User: How can a small binder grip a helical surface that mixes greasy and aromatic side chains with hydroxyls and charges, when burying a polar group costs it its water? The target is a DUF6057 family protein from Parabacteroides, possibly a single domain of it.

Target sequence: MEENPLNKAALDYTIGTLLLSKDLPAIKTFVERFSGTEVLPALPEPLQQAVISYAEHDPEYCRKYGVTDKVLSEFSIFKQRVLGLRHARQNVATGIADYQPTFWYYLILSK

Starting minibinder, 76 residues: SENLTPEEDEAQEEDAKEKIEFYAPRVKKRSIEELEKTKKGAKVLSEEFKDNRKMRRMFRFFLELLDKIIEEKKAQ

This is the structural model for those sequences.
């Protein structure tokens, strides 16, 4: 029985903390628990990007948990660019600099 | 496979602390009242992750950051 409604500020900081951790299993647990509830009726874009990261090959799962077709399409473009850069032996960080605001950039290029 | 030496464990602690300190400028912009509400919510949310060592570390440092900033604001 869930009796503890979460306030928005605490939820926002928790989402940020999860993303900073890069702990994809913990993010998965959180999304499955809270997505579509009153406190998280829609996923913010960085969280959508994280869902794709742990469920890359399951677009039906991604859509179920609120990842938009726009973000799914952007991920396909992102992946193709990274693969192309690596195939051409070009610097990935420079070649995807326009993705700096995304969780995908952070996941790939941060330690 | 997760048996850490004391040195590896300390490095993971420091990594979590450094990541959480990234939030300090954002936390400092909030009022004491807002931070107290956030602290209550974070304590509740931390229970969802009590069996996850990495997330326990992150929440511990986040709660410590909140307490630190609240105390600093009260001293102003």
């Amino acid at each position: 029985m869930e009796e503890n409604p979460l306030n928005k500020a605490a939820l926002d900081y928790t989402i940020g903390t999860l993303l900073l951790s890069k702990d994809l299993p913990a993010i998965k647990t959180f999304v499955e628990r809270f997505s579509g509830t009153e406190v998280l009726p829609a996923l913010p874009e960085p969280l959508q990007q994280a869902v794709i990261s742990y469920a890359e090959h399951d677009p039906e799962y991604c859509r179920k948990y609120g990842v938009t077709d726009k973000v799914l399409s952007e991920f396909s473009i992102f992946k193709q660019r990274v693969l192309g850069l690596r195939h051409a032996r070009q610097n990935v960080a420079t070649g995807i600099a326009d993705y700096q605001p995304t969780f995908w950039y952070y996941l790939i290029l941060s330690k | 496979s997760e048996n850490l030496t004391p040195e590896e464990d300390e490095a993971q602690e420091e990594d979590a602390k450094e990541k959480i300190e990234f939030y300090a400028p954002r936390v400092k912009k909030r009022s004491i009242e807002e931070l107290e509400k956030t602290k209550k919510g974070a304590k509740v949310l931390s229970e969802e992750f009590k069996d996850n060592r990495k997330m326990r570390r992150m929440f511990r440092f986040f709660l410590e950051l909140l307490d630190k900033i609240i105390e600093e604001k009260k001293a102003q």

Expert: It has to cover nonpolar surface while leaving polar groups either a partner or access to solvent. All structures and binding effects here come from computation, not measurement. Each variant is built on the best design so far, the reference, and compared with it. That is initially the starting design, which has no reliably predicted placement on the target.

User: What happens with V to I at position 44 and F to R at position 49, in the binder's second helix?

Expert: Computed binding goes down, and the starting design remains the reference. One side chain grows slightly and an aromatic ring gives way to a charge, but neither design docks convincingly, so contacts cannot explain the loss.

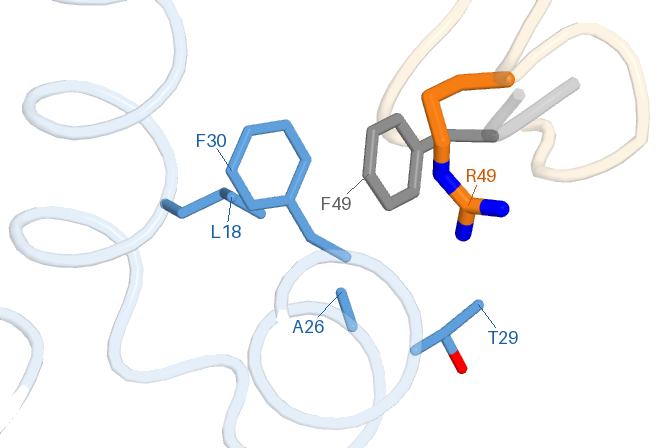
F to R at position 49 is shown near target L18, A26 and F30, with the old side chain gray, the new one orange and target residues blue. Throughout, dashed lines are the polar contacts of just the one model drawn; a bond that most other predictions lack is treated as absent in the text.

User: And Y to R at position 23, R to A at position 26, L to I at position 45 and F to L at position 59?

Expert: Predicted binding stays about the same, and the changes, spread over all three helices, are not kept. With placement uncertain before and after, this says little about what these positions tolerate in a formed interface.

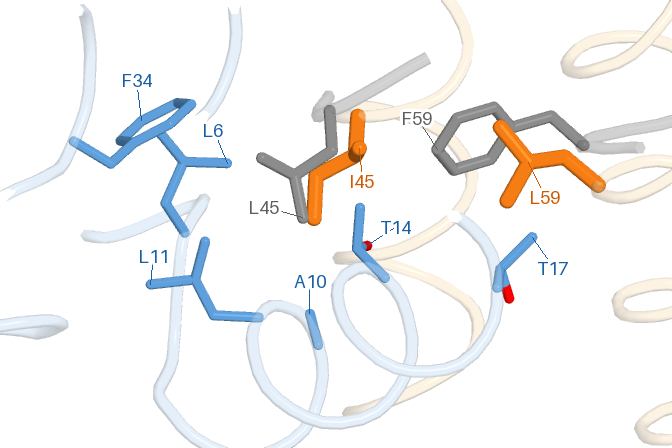
L to I at position 45 and F to L at position 59 appear with target A10, T14, T17 and F34.

User: What about I to N at position 20, Y to H at position 23, V to S at position 44 and F to Q at position 49?

Expert: This variant underperforms in silico and is dropped. The first two helices become more polar, perhaps losing surface worth burying, though there are no dependable contacts to check.

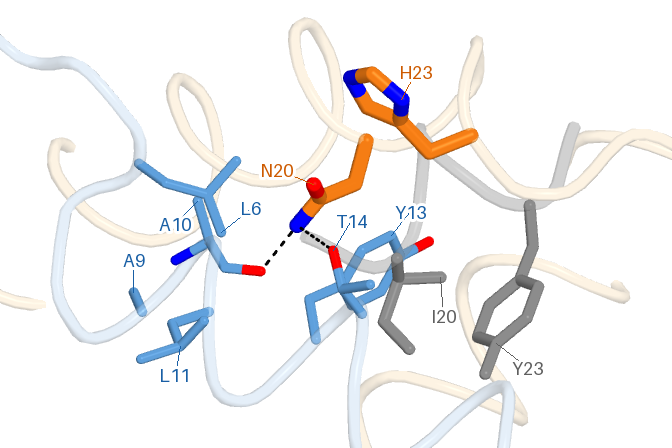
Y to H at position 23 and I to N at position 20 appear near target A10, Y13 and T14, with the old binder laid onto the new pose.

User: How about L to Y at position 45 with F to N at position 49?

Expert: The pair is expected to hurt, so the reference stands. Both put polar groups on hydrophobic positions of the second helix, but the binding geometry is too uncertain to blame either.

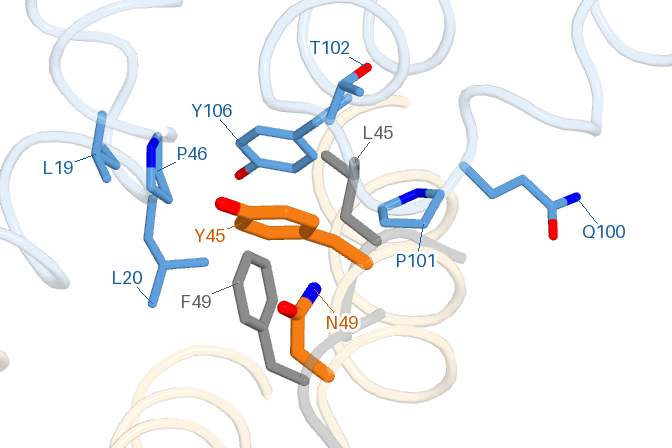
L to Y at position 45 and F to N at position 49 appear near target L19, L20 and Y106, with the old binder superimposed on the new pose.

User: What does M to L at position 55 do?

Expert: Computed binding goes up sharply, and this becomes the reference. The binder now has a well-defined placement, with L55 on its third helix resting against target L18 and S21. Leucine is branched and less flexible than methionine, so it plausibly fits this patch while giving up less freedom of movement.

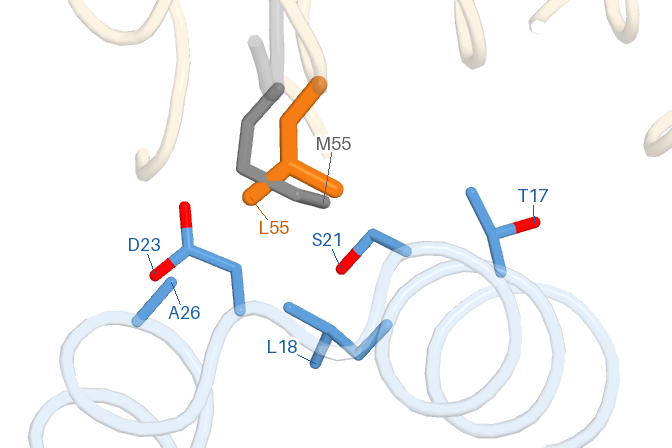
M to L at position 55 is shown with target L18, S21 and D23.

User: And L to Y at position 45 with F to T at position 59?

Expert: The variant is predicted to bind far worse and is discarded. Binder Y45 keeps the leucine's contacts with target A10 and T14 and also reaches F34. On the third helix, F59 lies against target T14 and T17, whereas T59 instead hydrogen-bonds to Y13. Binder A42 gains contact with that tyrosine, but V27 and T38 lose it, and binder Y23 loses a hydrogen bond to the target backbone. The new contacts apparently cannot repay the lost ones, although neither change is isolated.

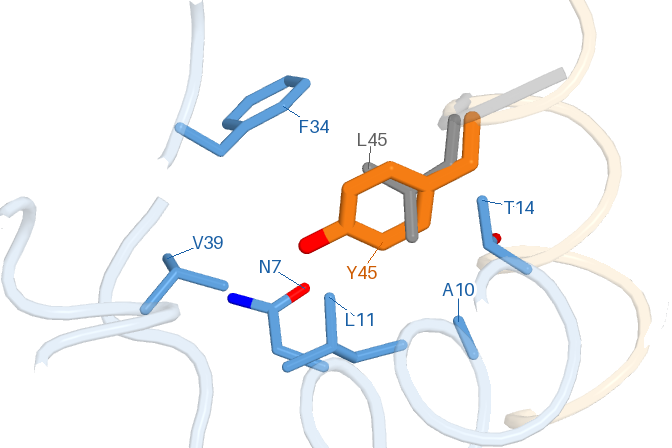
L to Y at position 45 is shown with target A10, T14 and F34.

User: What of I to V at position 20, Y to F at position 23, E to Y at position 48 and L to M at position 55?

Expert: They are predicted to weaken binding greatly, and none is kept. The defined placement disappears. Restoring methionine is a natural suspect, given the earlier single change there, but tyrosine also cannot reproduce the salt bridge from binder E48 to target R33.

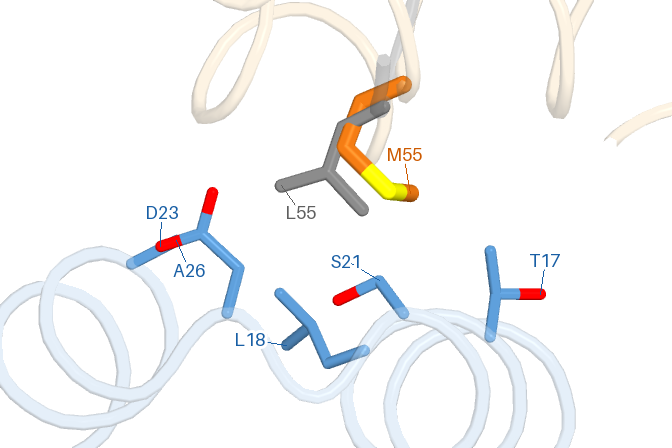
L to M at position 55 appears near target L18 and S21, with the variant laid onto the reference pose.

User: How does F to W at position 22 fare?

Expert: Computed binding falls steeply, so F22 stays. This first-helix residue has no consistent target contact, yet with tryptophan the binder no longer docks reliably. The contacts do not explain why.

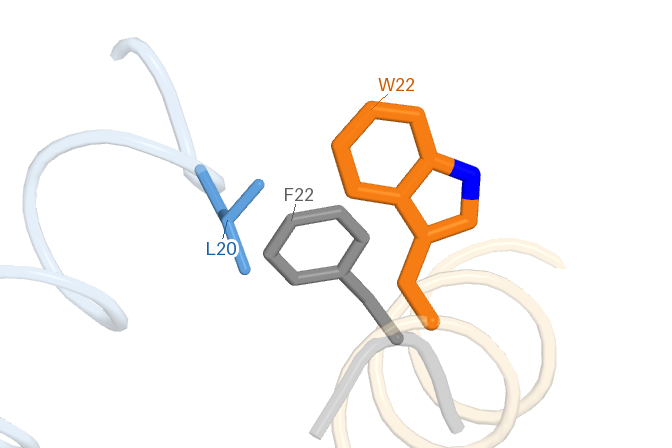
F to W at position 22 appears near target L20, with the variant superimposed on the reference pose.

User: And K to R at position 54?

Expert: It is expected to hurt badly, and lysine is retained. On the third helix, K54 leans on target S21 and hydrogen-bonds to its backbone; with arginine, the placement becomes uncertain. Both are positive, so the shape of arginine's broad, flat tip may be the difficulty.

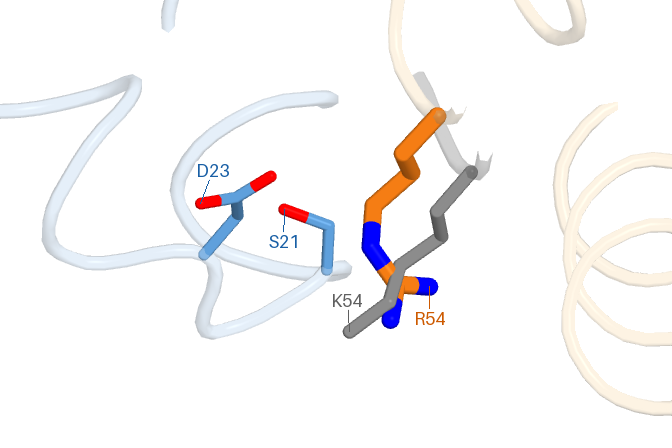
K to R at position 54 is shown with target S21 and D23.

User: What comes of R to E at position 26?

Expert: This change is predicted to strengthen binding and joins the reference. On the first helix, R26 only grazes target Y13, while E26 hydrogen-bonds to it, a carboxylate being a good acceptor for a tyrosine hydroxyl. Binder Y23 also gains hydrogen bonds to target T17 and the backbone of Y13, which may contribute.

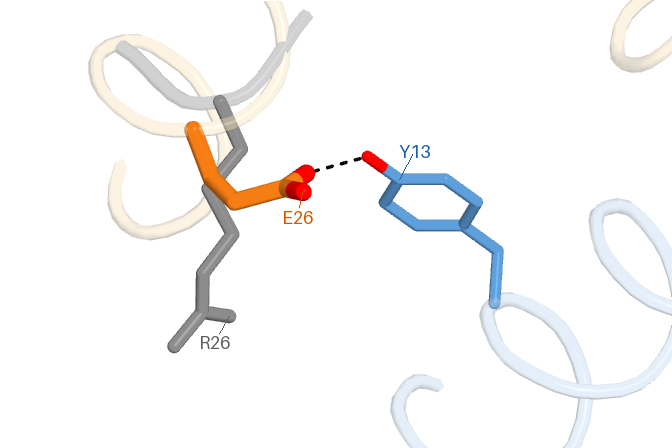
R to E at position 26 is shown with target Y13.

User: What about Y to F at position 23 with E to A at position 71?

Expert: The variant outperforms the reference in silico and replaces it. Binder F23 gives up the tyrosine's hydrogen bonds but still covers target Y13, G16 and L20, and now packs against T17 too. Perhaps those bonds scarcely repay the cost of stripping water from the hydroxyl. Position 71, on the third helix, makes no lasting target contact either way, but alanine could help by stabilizing the helix, so the credit cannot be divided.

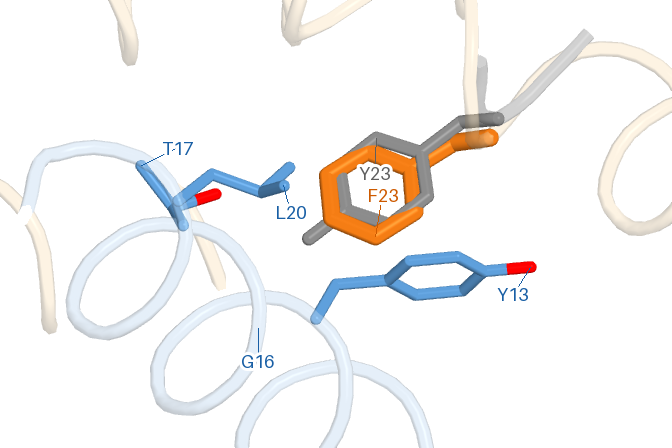
Y to F at position 23 is shown with target Y13, G16, T17 and L20.

User: And G to T at position 41?

Expert: Computed binding drops a long way, so glycine stays. In the second helix, G41 just brushes target P5, N7 and A10, and T41 leaves no trustworthy placement. There is probably too little room for a branched side chain.

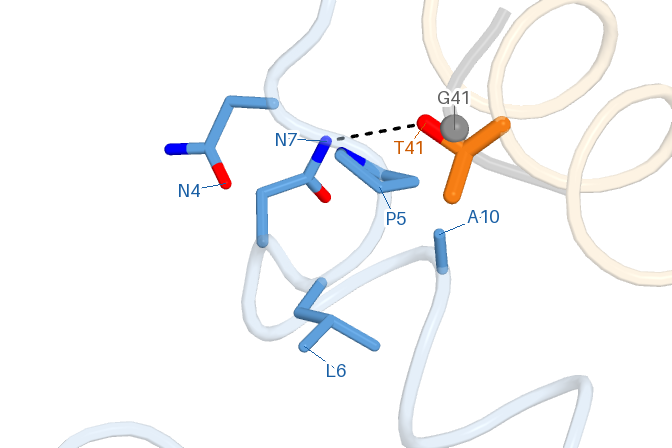
G to T at position 41 is shown with target P5, N7 and A10.

User: What does M to Q at position 58 do?

Expert: It is predicted to weaken binding severely and is not adopted. From the third helix, M58 nestles against target T17, L20 and S21. Glutamine is similar in size, yet the defined docking is lost, suggesting that a polar amide is costly to bury here.

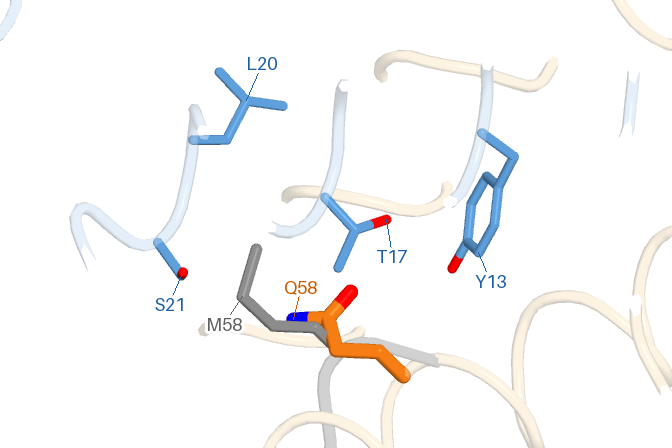
M to Q at position 58 is shown with target T17, L20 and S21.

User: How about D to E at position 15, F to A at position 23, A to L at position 42 and F to L at position 59?

Expert: This variant is predicted to bind much worse, leaving the reference unchanged. It has no clear placement and lacks two rings: F23, which covers target Y13, G16, T17 and L20, and F59, which covers T14 and T17. Their removal is a likely cause, though binder L42 might also crowd target A10.

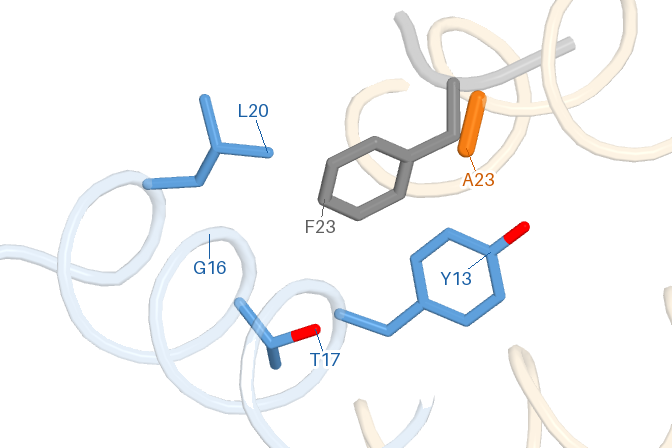
F to A at position 23 is shown with target Y13, G16, T17 and L20.

User: And R to M at position 30, E to K at position 33, E to D at position 48 and N to K at position 52?

Expert: Together they are expected to help, and all four enter the reference. In a binder loop, N52 hydrogen-bonds to target D23, whereas K52 forms a salt bridge with it and also lies against A26. Binder D48 preserves the salt bridge to target R33. Binder M30 only skims target A9 and Y13, and K33 has no stable contact. The new charge pair is an appealing explanation, but it is not isolated, and other contacts shift too.

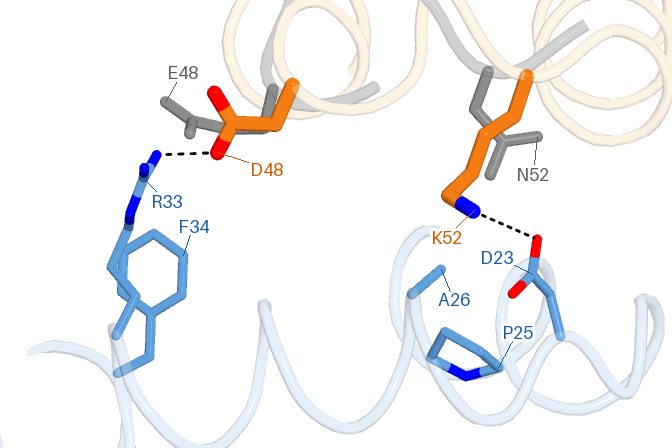
N to K at position 52 and E to D at position 48 appear with target D23, A26 and R33.

User: What happens with T to D at position 38 and L to T at position 55?

Expert: Computed binding goes down heavily, and both are rejected. Binder T55 hydrogen-bonds to target D23 but gives up the leucine's packing on L18 and S21. On the second helix, D38 keeps target A9 but loses A10, and binder L45 slips off A10 and L11. Lost nonpolar packing seems to outweigh the gains.

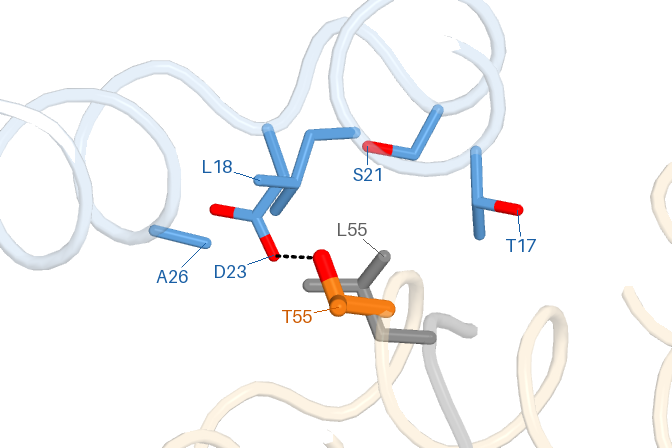
L to T at position 55 is shown with target L18, S21 and D23.

User: What about D to E at position 15, E to Q at position 18, V to I at position 27 and T to N at position 38?

Expert: The variant underperforms by a wide margin in silico and is set aside. Binder E15 lacks the aspartate's salt bridge to target K111, and I27 hardly reaches target Y13, where valine packs. Binder N38 hydrogen-bonds to the backbone of target A10 but loses A9, while position 18 still makes no steady contact. Binder L45 and F49 also lose some packing, so the damage may be spread across the interface.

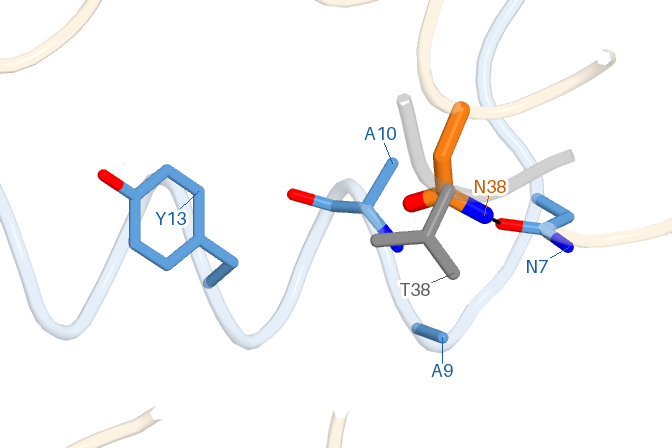
T to N at position 38 is shown with target A9, A10 and Y13.

User: Which design comes out best, and what does this target want?

Expert: The current reference, which is predicted to bind far better than the start. It carries F23, E26, M30, K33, D48, K52, L55 and A71.

Final sequence: SENLTPEEDEAQEEDAKEKIEFFAPEVKKMSIKELEKTKKGAKVLSEDFKDKRKLRRMFRFFLELLDKIIAEKKAQ

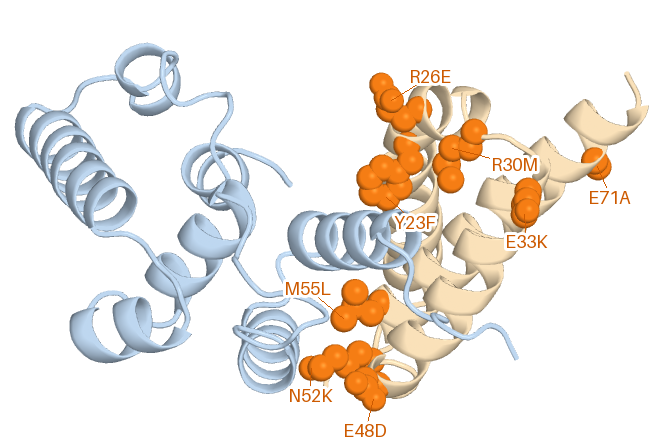
The whole final complex shows the target in pale blue and the binder in pale orange, with side chains that differ from the start as orange spheres.

The predictions favor a hydrophobic center, with the clearest evidence for leucine at binder position 55, against target L18 and S21. Binder F23, V27 and F62 gather around target Y13, while M58 and F59 cover target T14, T17, L20 and S21. From the second helix, T38, V44, L45 and F49 pack on a surface that includes target L6, A10, F30 and F34.

Around that center, they favor matched polar partners: binder D15 with target K111, D48 with R33, K52 with D23, and K54 with the backbone of S21. Glutamate is also preferred to arginine at binder position 26.

They argue against polar replacements in the center, added bulk at binder G41 and, less certainly, removing the rings at positions 23 and 59. Even conservative choices can be costly: methionine at 55, arginine at 54 and tryptophan at 22 each give much weaker computed binding.